# A nanobody against a bacterial transcriptional repressor

The site on this bacterial transcriptional repressor poses two chemical problems at once. Its helices present isoleucines, leucines and a tyrosine, which offer nonpolar surface to bury, but lysines, an arginine and a glutamate lie among and around them. A binder has to cover the greasy part without cutting those charges off from both water and a partner. All structures and binding effects described here are computed, and none has been measured.

Target sequence: MQRDTKQRGTILKVLKIADRPLSIEEILVTTRKIIPGIGIATVYRAIKSYLQNKKITKVNLPGCQQRYEVTSLEHNHHFWCRMCDKVFKVPGCSGKLNFNSPEGFQTELHEITLKGLCSECSL

Starting nanobody: QVQLQESGGGLVQAGGSLRLSCAASGSSISTAISGWYRQAPGKQREFVAISLLRDTDYAGSVKGRFTISRDNAKNTVYLQMNSLEPEDTAVYYCNVFLNGEDYWGQGTQVTVSA

A model of the two together, with the target as the first chain:
């Protein structure tokens, strides 16, 4: 129990330091660099708990494996690198985008997904 | 969403074997966390086995006797149970964690007679 609490805290730190959405595999691999013996069940329980208490948020991108990131009050978009398969944060709207909503409709949310090559994969 | 259908339970003598299957529909589970849990009468549901990609983990009481595996082409998770003991008697549940959501099967009864 106490060991699980410390391991769960490390998983959250991993997500905070990454500062981008991670897949479950990325979370497991990165956390094992700090806690080599951490198991799948611990990662699963941590992700479920942090989703339930809203400390992390799901990131769903079309055609992309599920990712998780630390919950942010800021509106952010995402970039998916097709070569390394990593997902990165892109700061959200600065007020530059216009959308033609149907007359009388109230748009409450928009999502923008960028796909291409990250700086490392662009070399 | 994901729907799970367990099969392969039944009555078996101690020392025997069973193979449970959990067929998933609705979405691919190839990148999901998949697992098996069991609940004996009057007890809380307990962890048995879990898998993510090529990694697996087991409860101490079943390690060496049970093997979780997956066939991504059939979208199916398996639990091979060998050297069964009466204390393995329980309803076995398949679990899939995908897109931040848990999905559960309805369970399959395994009964091990002395």
């Amino acid at each position: 129990m106490q060991r699980d609490t410390k391991q769960r805290g490390t998983i959250l730190k991993v997500l905070k330091i990454a500062d981008r959405p991670l897949s479950i595999e990325e979370i497991l691999v990165t956390t094992r660099k700090i806690i080599p013996g951490i198991g799948i069940a611990t990662v699963y329980r941590a992700i479920k708990s942090y989703l339930q208490n809203k400390k992390i948020t799901k990131v769903n991108l079309p055609g992309c494996q599920q990712r998780y990131e630390v919950t942010s009050l800021e509106h952010n978009h995402h970039f998916w690198c097709r070569m390394c398969d990593k997902v990165f944060k892109v700061p959200g709207c600065s007020g530059k985008l216009n959308f033609n909503s149907p007359e009388g409709f109230q748009t409450e949310l928009h999502e923008i997904t960028l796909k291409g090559l990250c700086s490392e994969c662009s070399l | 969403q994901v729907q799970l259908q367990e099969s392969g339970g039944g009555l078996v003598q101690a020392g025997g074997s069973l193979r449970l299957s959990c067929a998933a529909s609705g979405s691919s589970i190839s990148t999901a966390i998949s697992g098996w849990y069991r609940q004996a009468p009057g007890k809380q549901r307990e962890f048995v086995a879990i898998s993510l990609l090529r990694d697996t983990d087991y409860a101490g009481s079943v390690k060496g006797r049970f093997t979780i595996s997956r066939d991504n082409a059939k979208n199916t998770v398996y639990l091979q149970m060998n050297s069964l003991e009466p204390e393995d008697t329980a309803v076995y549940y398949c679990n899939v964690f995908l897109n931040g959501e848990d999905y559960w099967g309805q369970g399959t009864q395994v009964t091990v007679s002395a």

Residues are numbered sequentially along each chain, without an antibody numbering scheme. At the start, the nanobody's Ile33 (CDR1), Ile50 and Leu52 (CDR2) and Phe97 (CDR3) cover a patch centred on target Ile24, Ile40 and Tyr44. Around it, binder Asp55, Glu101 and Asp102 pair with target Arg32, Lys58 and Lys48, respectively. Each step mutates the nanobody and is compared with the working design, the best one so far.

Step 1. With I33L, L53F and G100D, predicted binding is much weaker, and the starting design stays. Binder Ile33 lies against target Ile24, Ile40 and Tyr44, Leu53 meets target Glu25, and the backbone of Gly100 hydrogen-bonds to target Tyr68. The variant has no reliable docking position. A side chain at 100 could crowd that close backbone approach, but any of the mutations may be responsible.

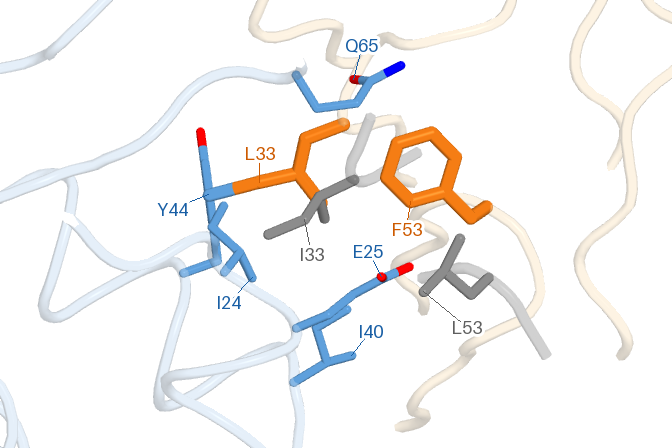
I33L and L53F near target Ile24, Glu25, Ile40 and Tyr44, with old side chains gray, new ones orange and target residues blue, as in all close-ups. Dashes in these pictures mark polar contacts in a single prediction; only those that persist from model to model count as bonds in the text.

Step 2. D57N, in CDR2, is predicted to impair binding severely and is dropped. Binder Asp57 only grazes target Gly39, yet swapping its carboxylate for a neutral amide leaves the complex poorly defined. So slight a contact does not explain the loss.

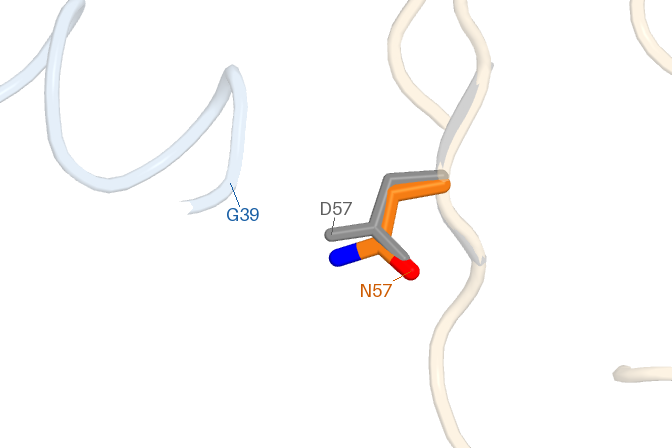
D57N near target Gly39, with the variant laid onto the earlier design's pose.

Step 3. The pair I33L and N95G comes out behind in the prediction and is not kept. Leucine branches differently from isoleucine and may fit less well against target Ile24, Ile40 and Tyr44. Binder Asn95, in CDR3, merely brushes target Tyr44, though glycine could loosen the loop's base. With no dependable model of the complex, these remain guesses.

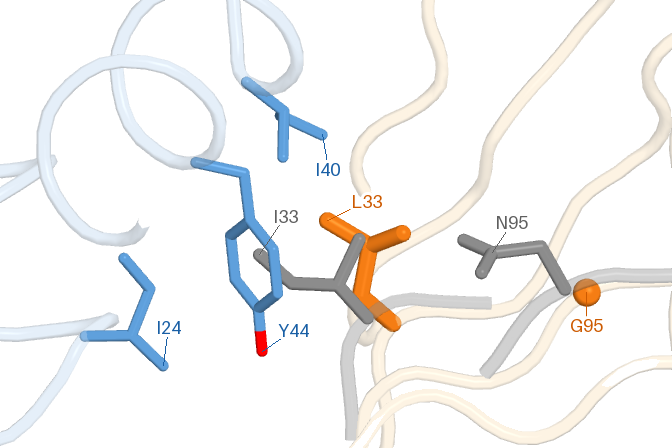
I33L and N95G with target Ile24, Ile40 and Tyr44.

Step 4. Predicted affinity falls sharply with F97L, N99T and E101Q, all in CDR3, and they are discarded. Binder Phe97 spans target Ile24, Tyr44, Ile47 and Lys48, Asn99 rests on target Gln66, and Glu101 forms a salt bridge with target Lys58. The variant cannot be placed with confidence. It gives up both an aromatic ring and a charge, and either could matter.

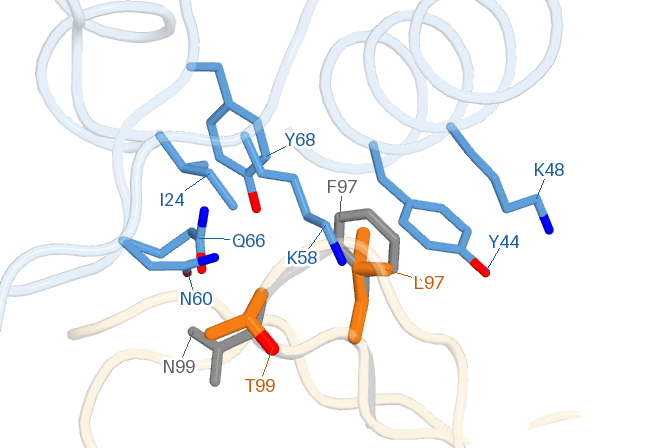
F97L and N99T near target Ile24, Tyr44, Lys48 and Gln66, with the variant laid onto the earlier design's pose.

Step 5. D102Q, also in CDR3, is predicted to weaken binding greatly and is rejected. Binder Asp102 sits against target Tyr44, hydrogen-bonds to it and makes a salt bridge with target Lys48. Glutamine is longer and neutral, and no clear binding mode emerges. The likely reading is that a short acid suits this pair of partners.

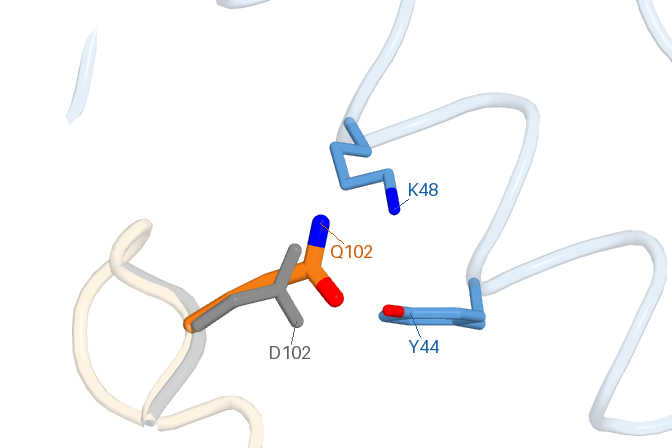
D102Q beside target Tyr44 and Lys48, with the variant laid onto the earlier design's pose.

Step 6. With S34T and N99D, predicted binding is stronger, and this variant becomes the working design. Position 34, in CDR1, has no lasting contact with the target before or after. Binder Asp99 keeps the contact that Asn99 had with target Gln66 and adds backbone hydrogen bonds to Gln66 and Lys58. This suggests a better seated CDR3, although Thr34 could contribute indirectly.

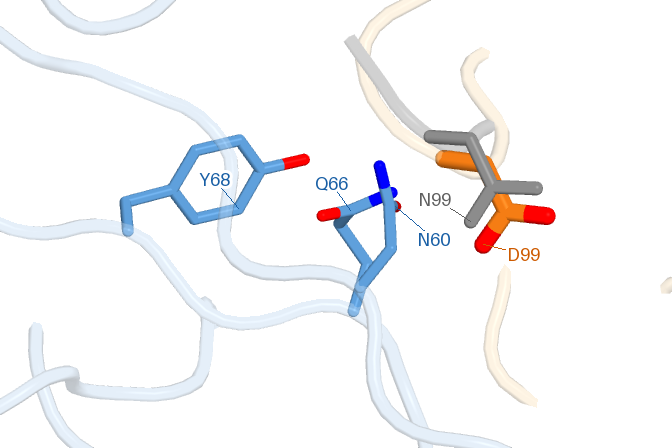
N99D with target Asn60, Gln66 and Tyr68.

Step 7. L52F, L98R and D99N together are predicted to improve binding, and all are carried forward. Binder Phe52 retains leucine's contacts with target Ile24 and Ile40 and also reaches Glu25. Nearby, binder Asp55 gains contact with target Leu28 and binder Asp57 with target Ala41, while binder Ile50 loses target Ile40. In CDR3, position 98 stays clear of the target, and the restored Asn99 keeps the backbone bond to target Lys58 but lets go of Gln66. The broad ring plausibly covers the patch better, though its effect is not isolated.

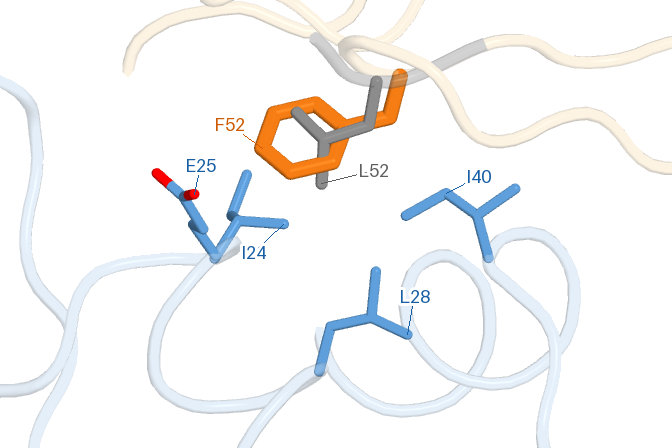
L52F with target Ile24, Glu25, Leu28 and Ile40.

Step 8. D55S comes out far behind in the prediction, so the working design is unchanged. Binder Asp55 lies against target Leu28 and Ile40 and forms a salt bridge with Arg32. Serine is smaller and cannot balance the arginine's charge, which probably explains why the variant finds no convincing placement.

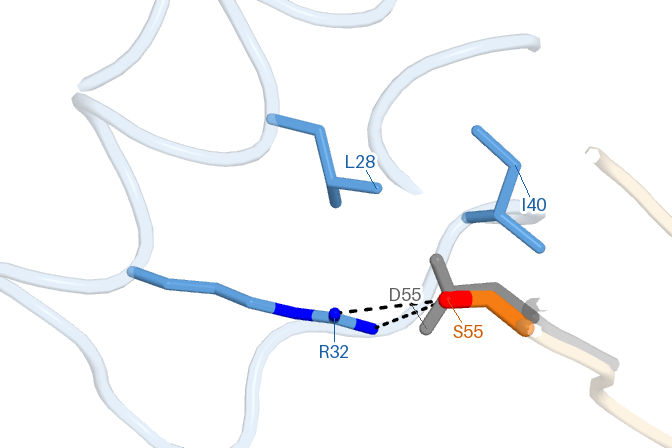
D55S with target Leu28, Arg32 and Ile40.

Step 9. For F97K with D102R, predicted affinity falls steeply, and neither is kept. Lysine replaces the ring that covers target Ile24, Tyr44 and Ile47, and arginine replaces the acid that bonds to target Tyr44 and Lys48. No trustworthy complex results. Both new positive charges would lie near target Lys48, so repulsion may compound the lost packing.

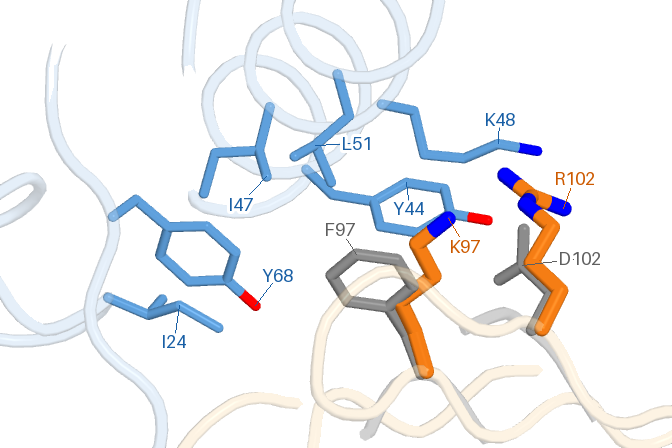
F97K and D102R near target Ile24, Tyr44, Ile47 and Lys48, with the variant laid onto the earlier design's pose.

Step 10. I50G and L53I are predicted to weaken binding and are set aside. Binder Ile50 rests on target Ala41 and Tyr44, whereas glycine only skims Ile40. Binder Ile53 makes fainter contact with target Glu25 than leucine does. Binder Asp55, Asp57 and Phe97 also lose touch with target Leu28, Ala41 and Lys48, respectively, suggesting that the thinner CDR2 surface loosens the whole fit.

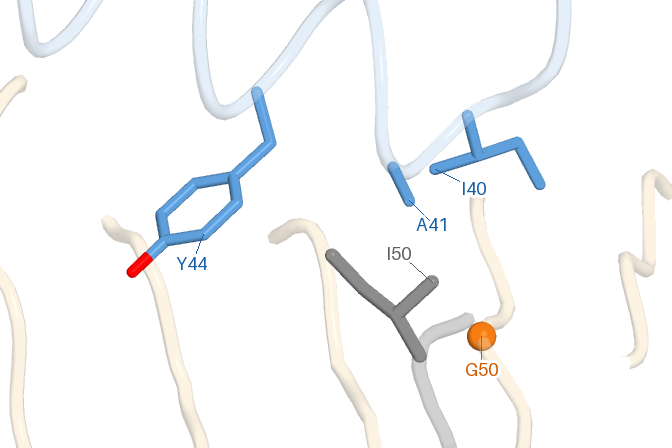
I50G with target Ile40, Ala41 and Tyr44.

Step 11. With L53F and D57E, predicted binding is far weaker, and the pair is dropped. Binder Leu53 meets target Glu25. In the working design, binder Asp57 now nestles against target Gly39, Ile40 and Ala41 and hydrogen-bonds to the backbone of the last two. The variant's position is uncertain. Glutamate keeps the charge but may overshoot those backbone groups, and the bulk of Phe53 could also interfere.

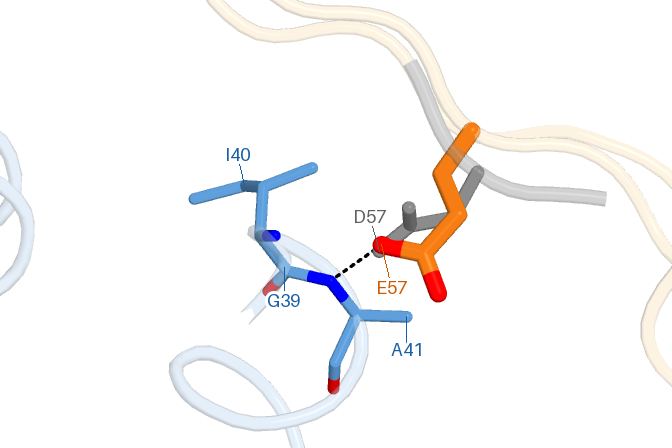
D57E with target Gly39, Ile40 and Ala41.

Step 12. The combination of I33V and I50G is predicted to impair binding heavily and goes no further. Between them, the two binder isoleucines cover target Ile24, Ile40, Ala41 and Tyr44. Trimming one and removing the other's side chain would be expected to leave a hollow over the patch, and no reliable arrangement of the two proteins is found.

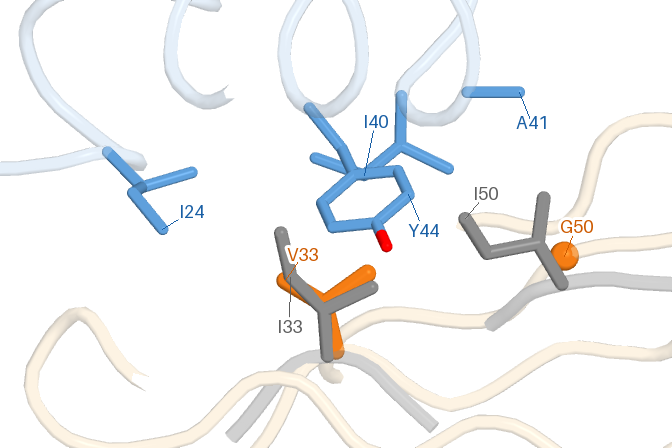
I33V and I50G with target Ile24, Ile40, Ala41 and Tyr44.

Step 13. Predicted affinity falls a long way with F52Y and L53A, which are rejected. The nanobody docks differently: Tyr52 lies on target Glu26 and Val29, where Phe52 covered Ile24, Glu25 and Ile40, and Ala53 keeps no regular contact in place of leucine's with Glu25. The added hydroxyl may be hard to accommodate in the original spot, or the loss of Leu53 may let the loop slip.

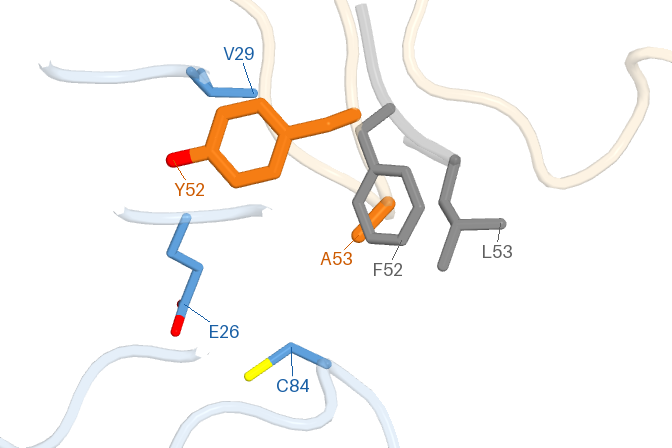
F52Y and L53A with target Glu26, Val29 and Cys84, the old binder laid onto the new pose.

Step 14. F52N on its own makes predicted binding much weaker, so Phe52 stays. A small polar amide replaces the ring lying across target Ile24, Glu25 and Ile40, and the complex is no longer well defined. Since leucine and phenylalanine both support docking, this position appears to need nonpolar bulk.

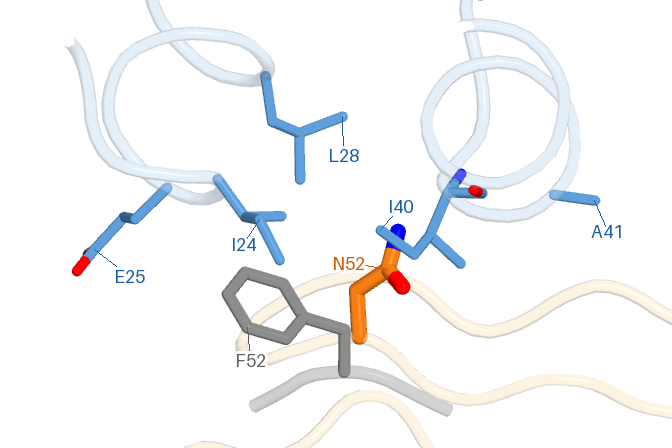
F52N near target Ile24, Glu25, Leu28 and Ile40, with the variant laid onto the earlier design's pose.

Step 15. D55S combined with N99D comes out far behind in the prediction and is not adopted. Binder Ser55 hydrogen-bonds to target Arg32, but the salt bridge and the contacts with Leu28 and Ile40 are gone. Binder Asp99 keeps the backbone bond to target Lys58, while binder Phe97 loses target Ile47. As D55S also fares badly alone, a neutral hydrogen bond seems a poor substitute for the charge pair.

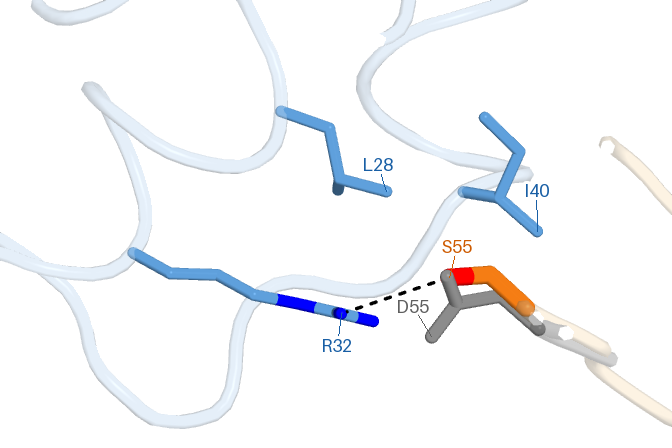
D55S with target Leu28, Arg32 and Ile40.

Step 16. N99D alone is predicted to strengthen binding and joins the working design, which points to D55S as the cause of the previous step's loss. The contacts do not account for the gain. Binder Asp99 only brushes target Lys58, Gln66 and Tyr68, without Asn99's backbone bond to Lys58, and binder Asp55 loses target Leu28. Longer-range attraction to the lysine is one possibility.

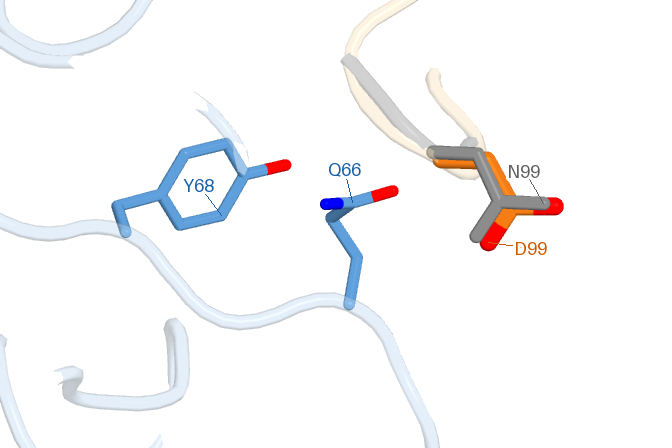
N99D with target Gln66 and Tyr68.

Step 17. With T56D, D57L and F97I, predicted affinity falls drastically, and all are discarded. Binder Thr56, in CDR2, hardly meets target Ile40. The side chain of Leu57 cannot reproduce aspartate's hydrogen bonds to the backbone of target Ile40 and Ala41, and Ile97 offers less surface than phenylalanine to target Ile24, Tyr44, Ile47 and Lys48. Either loss might explain why the docking is unresolved.

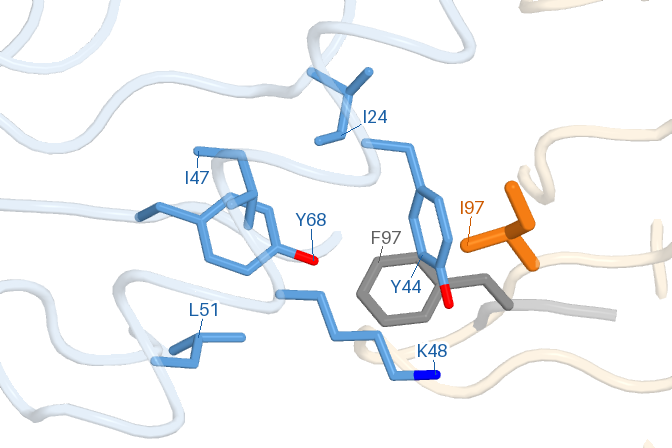
F97I with target Ile24, Tyr44, Ile47 and Lys48.

Step 18. L53G, F97Y and D99T are predicted to impair binding greatly, and the working design stands. Glycine removes the side chain that meets target Glu25, tyrosine adds a hydroxyl to the ring beside target Ile24 and Ile47, and threonine removes the charge near target Lys58. The variant has no credible bound position, and the damage cannot be assigned to one mutation.

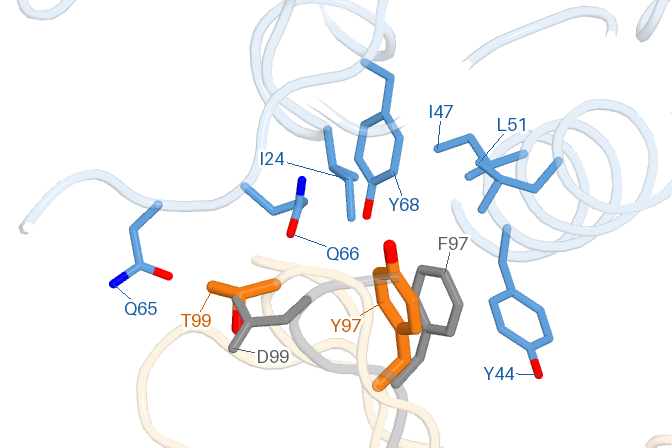
F97Y and D99T near target Ile24, Tyr44, Ile47 and Gln66, with the variant laid onto the earlier design's pose.

Step 19. For F52W, F97I and R98Y, predicted binding is far weaker, and none is kept. Binder Phe52 by now covers target Ile24, Glu25, Leu28 and Ile40, a space where tryptophan may be too large. Ile97 again removes the ring from target Tyr44 and its neighbours, while binder Arg98 has no persistent contact to lose. The complex is too uncertain to separate these effects.

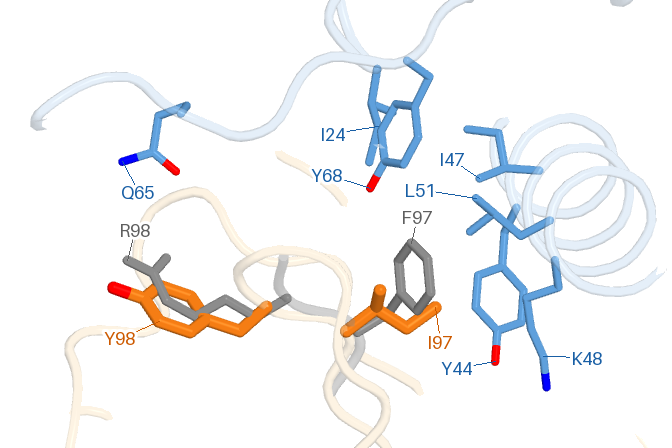
F97I and R98Y near target Ile24, Tyr44, Ile47 and Gln65, with the variant laid onto the earlier design's pose.

The best design overall is the one from step 16, carrying S34T, L52F, L98R and N99D. Its predicted binding is much stronger than that of the start, and its interface is modelled with confidence.

Final nanobody: QVQLQESGGGLVQAGGSLRLSCAASGSSISTAITGWYRQAPGKQREFVAISFLRDTDYAGSVKGRFTISRDNAKNTVYLQMNSLEPEDTAVYYCNVFRDGEDYWGQGTQVTVSA

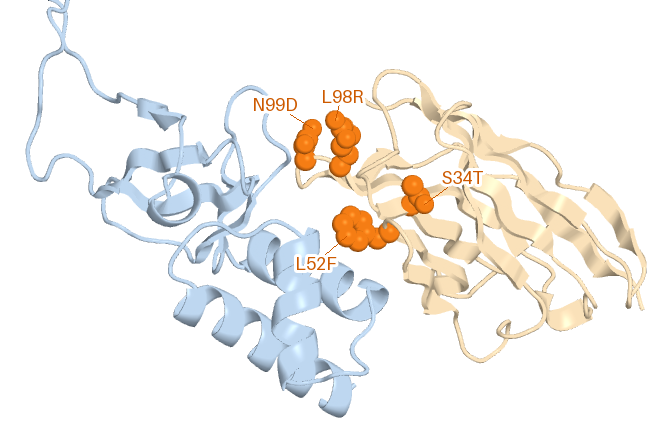
The whole final complex, with the target pale blue, the binder pale orange and side chains that differ from the start as orange spheres.

The predictions favor a well-filled nonpolar centre over target Ile24, Ile40 and Tyr44, supplied by binder Ile33, Ile50, Phe52 and Phe97, with Leu53 beside target Glu25. Only position 52 is tested by a single mutation, so the preferences at the others are less certain.

Around that centre, they favor acids: binder Asp55 for target Arg32, Asp102 for target Tyr44 and Lys48, and Asp57 for the backbone of target Ile40 and Ala41. Neutralizing any one of these is predicted to be very costly. Aspartate also beats asparagine at binder position 99, despite its light contacts. Binder Glu101 pairs with target Lys58, and binder Gly100 and Thr31 hydrogen-bond to target Tyr68 and Gln65, though none is tested alone. The changes to avoid, on these predictions, are hollowing out the centre, putting polar groups into it, and neutralizing or reversing the negative charges that face the target's basic rim.